# Side-chain swaps in a minibinder against ribosome-binding factor A

The starting design is a 74-residue helical minibinder, modelled against ribosome-binding factor A from Pseudomonadota. All structures and effects on binding described here come from computation, not experiment.

Target sequence: MSKNRPPSQRQLKAGELIRRALSEILAKENIRDPDLQGVSVTISEVRASPDLKHAIVYAAPLGGGDAEKTVKALQRCGSFLRGRLGKEMEMKSTPRLKFVADTSFDTAEDMQRLLNQPQVKQDLGKEY

Starting binder sequence: SPALYKLVVSLVKQAIKKFGDDPLKELYNKIVEENLINDSEKMLFYVEEAIAEVESPVIKKYLLYIEVIVLKNQ

Predicted starting complex, target first:
Amino acid sequence: MSKNRPPSQRQLKAGELIRRALSEILAKENIRDPDLQGVSVTISEVRASPDLKHAIVYAAPLGGGDAEKTVKALQRCGSFLRGRLGKEMEMKSTPRLKFVADTSFDTAEDMQRLLNQPQVKQDLGKEY
Amino acid sequence: SPALYKLVVSLVKQAIKKFGDDPLKELYNKIVEENLINDSEKMLFYVEEAIAEVESPVIKKYLLYIEVIVLKNQ
């Protein structure tokens, strides 16, 4: 069988669970890497390998910025992120993480425009 | 939280106005009909379900943004 087989339901479910867990970890952890300071990371997709030993994580900085720099920083933190992922999931073996830039994000300007609308800023009193 | 609820409802309404997508309308209805003003965990769950269901890459990116807002303000 080809290595390009469509992912199984097990792979798809694992990918989505990992995506949600990593999104939560990255939003709530204070990661001290200087290239991640002040950066809101979006995890758009996670592709698990058939044996679930590896996962490709598609990521981008929200609101624009240097996606390759962000991905390199995420990869430097890979062991830490894998450890936190293992603690949050009930998997017997936690996949190794490879981070890849999601280059399909063309809406950064539109998102910044939404955040800077006076009504949105008044409701939260915060920047995003 | 009332502030988070108000923001998320506003963002989803604006997305419906812009895109008209059925998953977005369903997300809005779940948030409002279940009155999730103080249940950010359930709000997050519905946002993440919408992300998994949406086929449009543009709408998915918008929902991913809303997910980050909810996660950071829980």
């Amino acid at each position: 069988m080809s290595k390009n087989r469509p992912p199984s339901q097990r792979q798809l479910k694992a990918g989505e669970l990992i995506r949600r867990a990593l999104s939560e970890i990255l939003a709530k952890e204070n990661i001290r890497d200087p290239d991640l300071q002040g950066v809101s990371v979006t995890i758009s997709e996670v592709r698990a390998s058939p044996d679930l030993k590896h996962a490709i994580v598609y990521a981008a900085p929200l609101g624009g910025g240097d996606a390759e720099k962000t991905v390199k920083a995420l990869q430097r933190c890979g062991s830490f992120l894998r450890g936190r992922l293992g603690k949050e999931m009930e998997m017997k073996s936690t996949p190794r993480l490879k981070f890849v830039a999601d280059t399909s994000f063309d809406t950064a300007e539109d998102m910044q425009r939404l955040l800077n609308q006076p009504q949105v800023k008044q409701d939260l009193g915060k920047e995003y | 939280s009332p502030a988070l609820y108000k923001l998320v409802v506003s963002l989803v309404k604006q997305a419906i106005k812009k895109f008209g997508d059925d998953p977005l309308k369903e997300l809005y209805n779940k948030i409002v009909e279940e009155n999730l003003i103080n249940d950010s965990e359930k709000m997050l769950f519905y946002v993440e379900e919408a992300i998994a269901e949406v086929e449009s890459p543009v709408i998915k990116k918008y929902l991913l943004y809303i997910e980050v807002i909810v996660l950071k303000n829980q």

Binder helix 4 supplies most of the interface. Its L64, Y65 and V68 lie across target T42, S44, L62 and M111, while its E67 forms a salt bridge with target R19. Near the end of that helix, L71 and K72 reach target A27. From helix 3, binder E48 pairs with target R20, and from helix 1, binder L7 rests against target L124.

Each candidate carries two swaps in the binder and is compared with the baseline, the best design up to that point.

## The R19, R20 and E24 patch and the adjoining surface

The first candidate is A3N+E67W. Binder A3 only grazes target D123 and L124, whereas E67 holds the salt bridge to target R19. The pair appears detrimental to predicted binding. The variant cannot be placed on the target with confidence. Loss of the salt bridge is a plausible cause, although A3N may contribute.

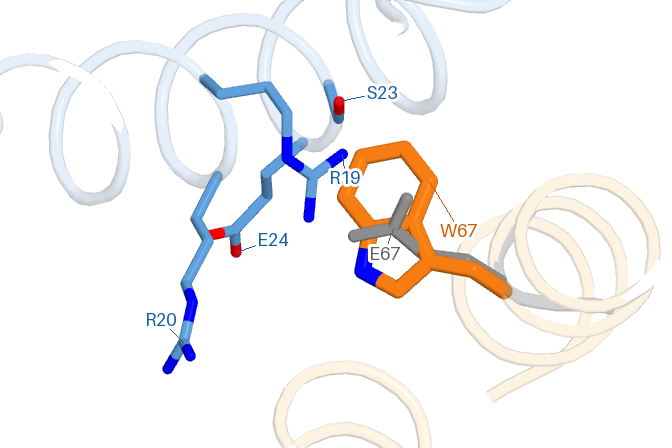
E67W laid onto the earlier pose near target R19, R20, S23 and E24, with the old side chain gray, the new one orange and target residues blue. Here and below, any dashes link polar atoms that lie close in one sampled model; a bond that most other predictions lack is treated as absent in the text.

E48R+A52K replaces the glutamate paired with target R20 and an alanine that has no consistent contact. After these swaps, the binder is predicted to bind far tighter, and it becomes the baseline. R48 still lies against target R20 and now forms a salt bridge with target E24, while K52 just brushes R20. Removing an acid near E24 may outweigh the cost of placing positive charge beside target R19 and R20, but neither swap is tested alone.

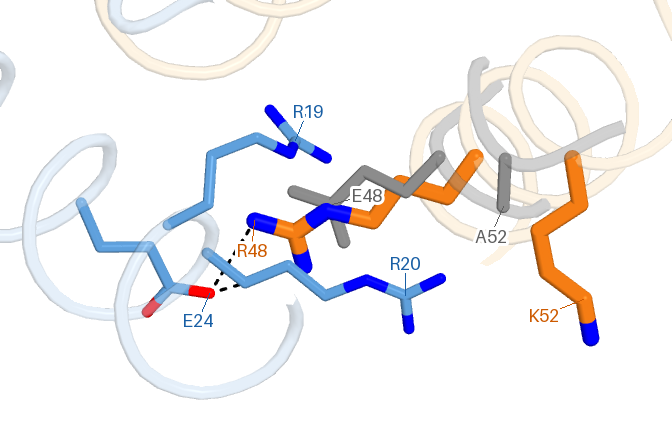
E48R+A52K beside target R19, R20 and E24.

Y65E+E67P removes a ring that covers target L62 and M111, along with the partner of target R19. The combination is a large predicted loss for binding, and no reliable pose emerges. Proline probably disrupts helix 4, and glutamate is a poor match for a hydrophobic surface.

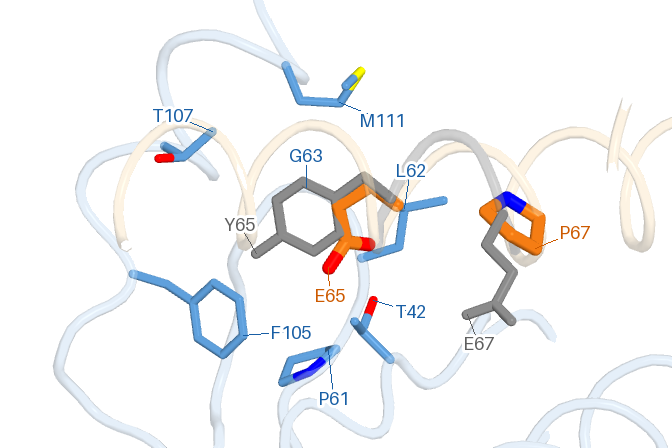
Y65E+E67P laid onto the earlier pose, with target T42, L62, F105 and M111.

Y65W+E67W puts tryptophan in place of the same ring and salt-bridging acid. The modelled complex binds far less tightly than the baseline, and its geometry is uncertain. Position 65 stays aromatic, so excess bulk or the missing charge opposite target R19 may be responsible.

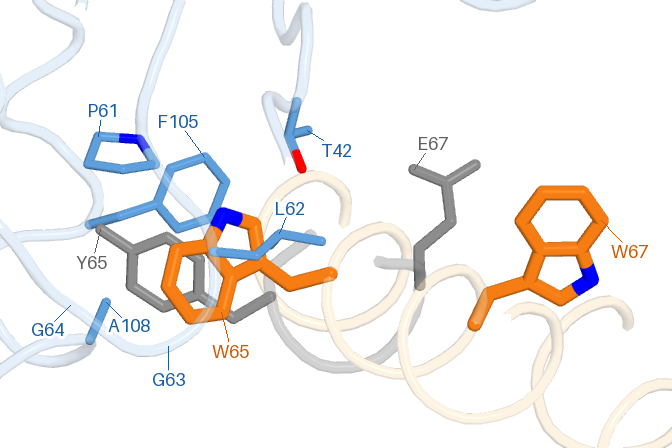
Y65W+E67W with target T42, L62, F105 and A108.

L64R+Y65F changes the leucine resting on target S44 and removes the hydroxyl from the ring over target L62 and M111. The pair appears strongly detrimental to computed binding. F65 keeps both contacts. R64 hydrogen-bonds to the backbone of target S44 but brings its charge close to target R19, making repulsion the likelier explanation.

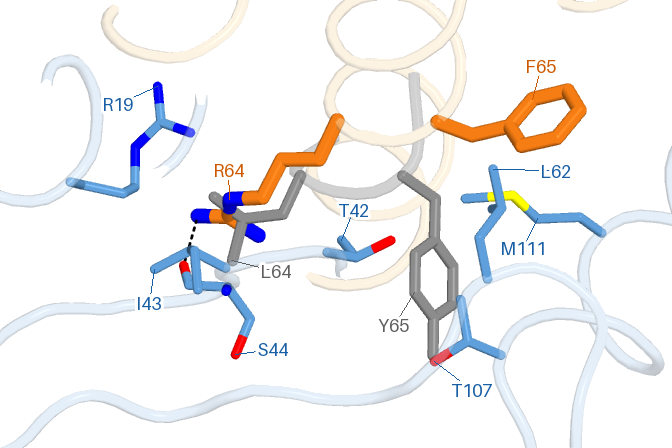
L64R+Y65F among target R19, S44, L62 and M111.

L44F+R48E enlarges a binder leucine that skims target E24 and returns R48, the salt-bridge partner of E24, to glutamate. After these swaps, the binder is expected to bind far more loosely. With no dependable pose, the cause remains open. The result fits the idea that an acid at position 48 is unwelcome near target E24, though F44 could also interfere.

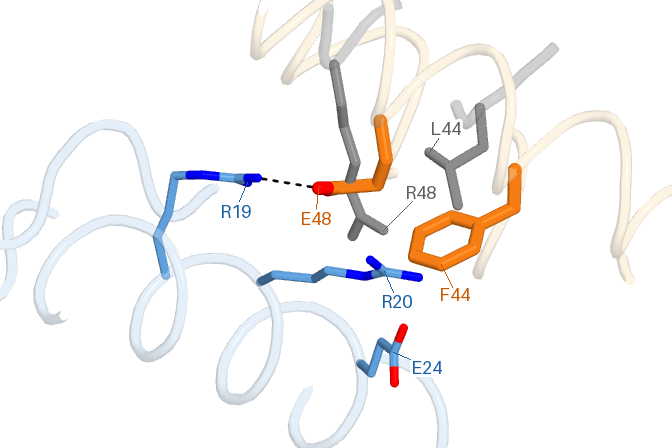
L44F+R48E near target R19, R20 and E24.

## The central strand and its flanking helices

A3V+V68L enlarges two residues: A3 at the fringe of target D123, and V68, which in this baseline sits on target T42. The pair is binding-neutral in the prediction and is not retained. V3 remains marginal, and L68 touches target S40 and L62 instead of T42, apparently trading one contact for others of similar value.

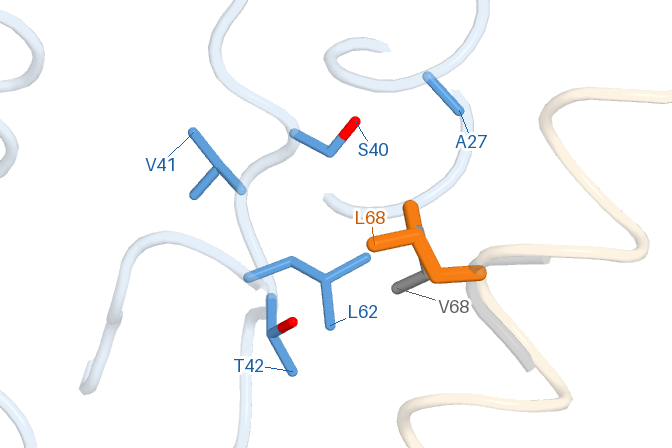
V68L with target S40, V41, T42 and L62.

L7I+R48F alters the leucine against target L124 and the arginine paired with target E24. The complex is predicted to bind about as tightly as the baseline, which stays unchanged. I7 adds contacts with target V120 and D123. F48 lies against target R20 and E24, and its backbone hydrogen-bonds to R20. The E24 salt bridge thus seems replaceable, and avoiding an acid at position 48 may matter more than supplying a base.

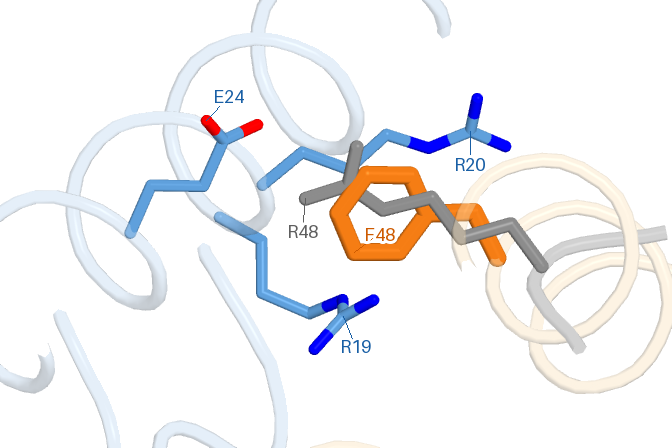
R48F beside target R19, R20 and E24.

L64Y+Y65Q replaces the leucine on target S44 and the tyrosine on target L62 and M111. The pair appears beneficial to predicted binding and is carried forward. Y64 lies along target R19 and S44 and hydrogen-bonds to the S44 backbone. Q65 preserves the old contacts, adds target F105 and hydrogen-bonds to target T107. Elsewhere, binder L7 and I69 reach target L115, and binder L11 meets target M111. Tyrosine plausibly offers the backbone bond seen with R64 without its repulsion, but either swap could account for the gain.

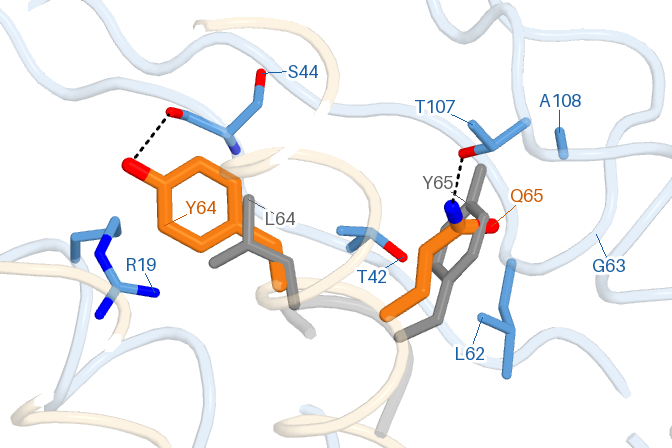
L64Y+Y65Q among target R19, S44, L62 and T107.

## The strand edges and the L26 and A27 surface

E33D+K72Y changes a helix 2 glutamate with no lasting target contact and a lysine lying on target A27 and S40. After these swaps, the binder is predicted to bind much as before, so neither is kept. Y72 adds contact with target L26 and hydrogen-bonds to the backbones of target L26 and V41. Binder Q74, however, loses its hydrogen bond to target K28, which may offset these additions.

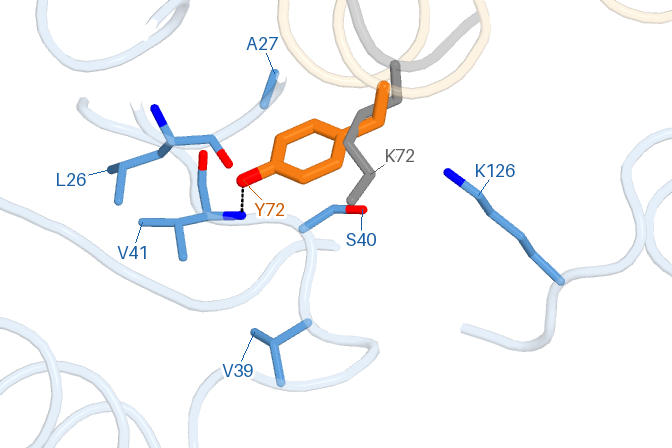
K72Y with target L26, A27, S40 and V41.

K18R+Y64R modifies the lysine paired with target D110 and the tyrosine against target R19 and S44. The combination is a large loss for modelled binding. R18 maintains its salt bridge. R64 keeps the backbone bond to target S44 but again sets a positive charge beside target R19, and binder Q65 loses touch with target F105. Both R64 candidates therefore suggest charge repulsion.

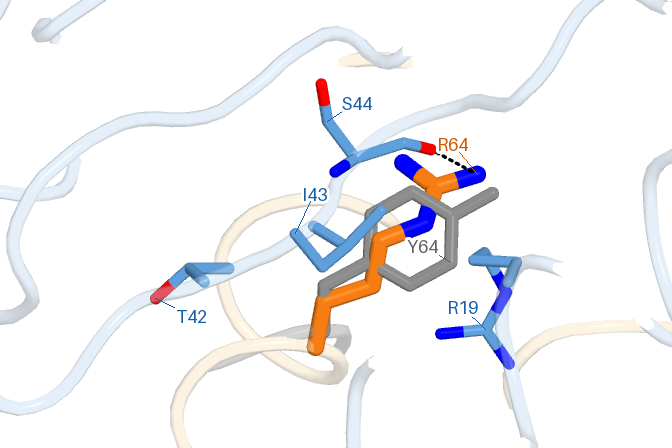
Y64R beside target R19, T42, I43 and S44.

V68T+K72Y exchanges the valine on target T42 and the lysine on target A27 and S40. The computed complex binds more tightly than the baseline and takes its place. T68 hydrogen-bonds to target T42 while touching target S40 and L62, and Y72 again bonds to the backbones of target L26 and V41. Binder I69 and N73 gain contacts with target L62 and L124, respectively. Because K72Y is neutral alongside E33D, the difference points to T68, alone or together with Y72. Threonine keeps the branched shape of valine while adding a hydroxyl that probably suits this polar strand.

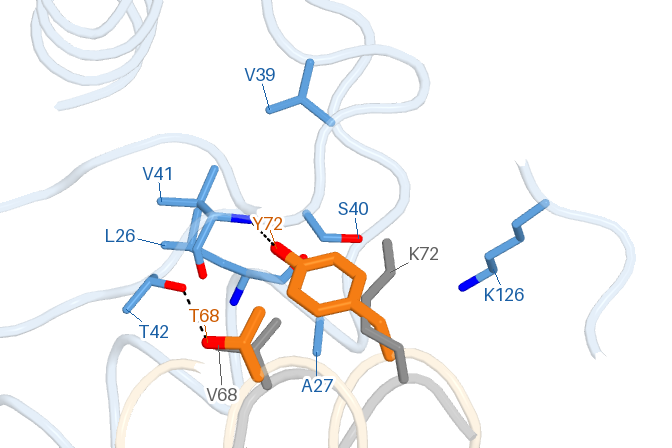
V68T+K72Y with target L26, A27, S40, V41 and T42.

## Contacts along binder helix 4

Q14N+I69F shortens a glutamine at the margin of target R113 and L114 and enlarges the isoleucine on target L62 and L115. The pair appears inconsequential for predicted binding and is not adopted. N14 meets target L114, and F69 extends to target L124 and Y128, while binder N73 loses its contact with L124. The larger ring may mostly redistribute existing packing.

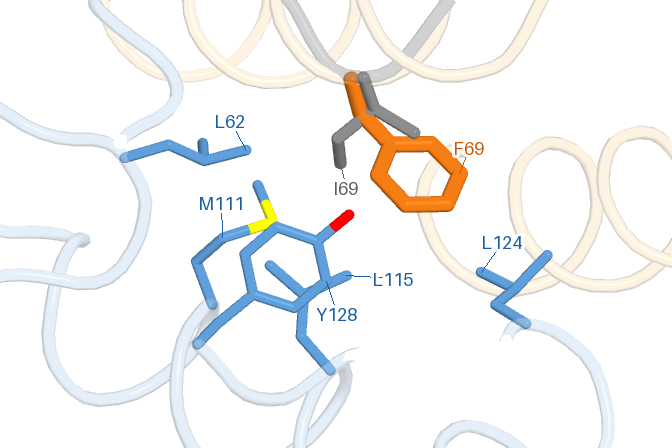
I69F among target L62, L115, L124 and Y128.

Y64N+E67D shortens two residues that engage target R19, one through its ring and the other through a salt bridge. After these swaps, the binder is expected to bind far more loosely, and its placement becomes unreliable. Aspartate conserves the charge but may lack the reach, and asparagine is unlikely to reproduce the broad contact of tyrosine.

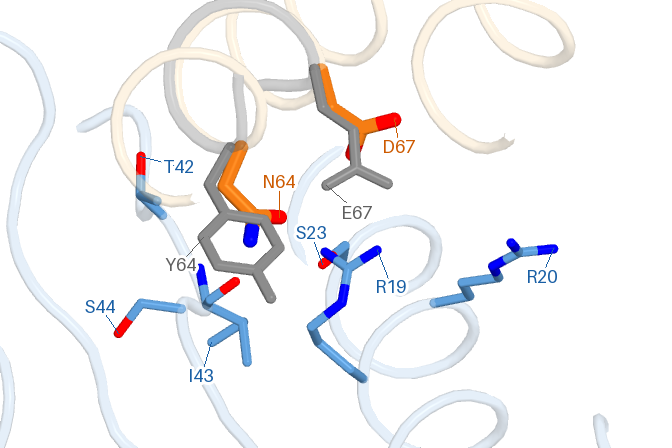
Y64N+E67D laid onto the earlier pose near target R19, T42 and S44.

I66P+E67R replaces an isoleucine in slight contact with target M111 and reverses the charge facing target R19. The combination is a large predicted loss for binding. No trustworthy pose is available, but a proline within the helix and an arginine opposite another arginine are both plausible causes.

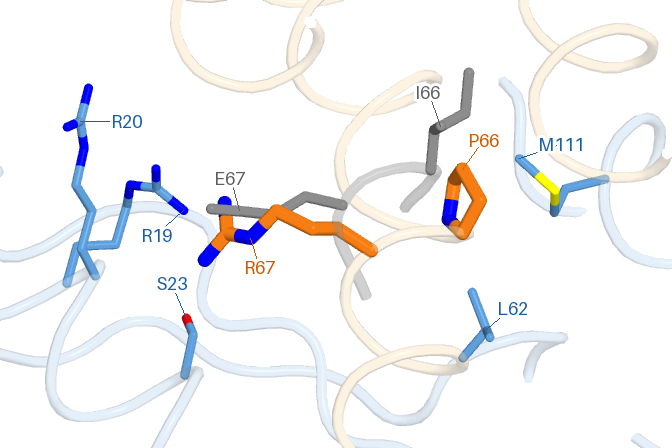
I66P+E67R laid onto the earlier pose, with target R19, R20, L62 and M111.

Q65Y+Y72F restores tyrosine where glutamine bonds to target T107, and removes the hydroxyl that bonds to target L26 and V41. The modelled complex binds less tightly than the baseline. Y65 touches target T42, L62, A108 and M111 but lacks the T107 bond and the F105 contact. F72 occupies much the same surface as before, without the two side-chain hydrogen bonds. Lost polar contacts probably explain the decline, although the two sites cannot be separated.

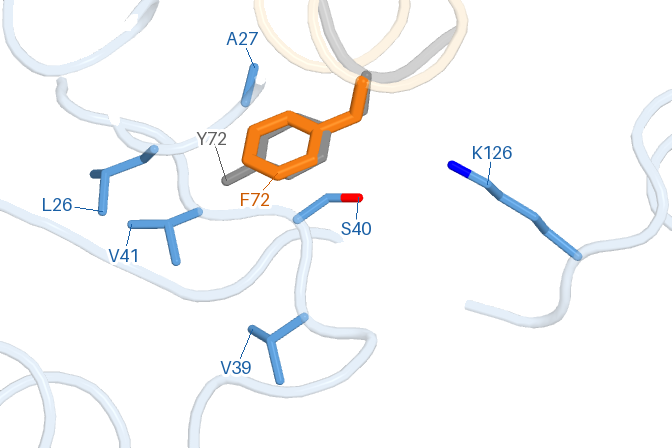
Y72F with target L26, A27, S40 and V41.

## What the target favors in a binder

The best design carries E48R+A52K+L64Y+Y65Q+V68T+K72Y. It has a confidently modelled interface and is predicted to bind far more tightly than the starting design.

Final binder sequence: SPALYKLVVSLVKQAIKKFGDDPLKELYNKIVEENLINDSEKMLFYVREAIKEVESPVIKKYLYQIETIVLYNQ

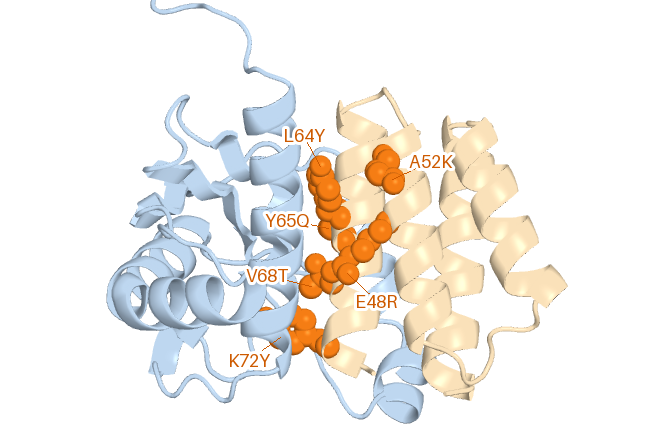
The final complex, with the target pale blue, the binder pale orange and side chains that differ from the start as orange spheres.

The predictions favor an interface carried by binder helix 4, with side chains that combine packing and hydrogen bonding. These are tyrosine at 64 against target R19 and S44, glutamine at 65 reaching target T107, threonine at 68 on target T42, and tyrosine at 72 bonding to the backbones of target L26 and V41. Glutamate at 67 pairs with target R19, and every candidate that replaces it fares worse, though always with a second swap present.

Around this core, the predictions favor hydrophobic residues at binder positions 7, 11 and 69 to cover the target surface around M111 and L115. Position 48 accepts arginine or phenylalanine against target R20 and E24. Extra bulk at 68 or 69 brings no evident benefit in the pairs examined.

The predictions disfavor arginine at 64 or 67 beside target R19, shortening both of those residues, an acid at 48, and proline within helix 4. Since all swaps come in pairs, these preferences for individual positions remain inferences.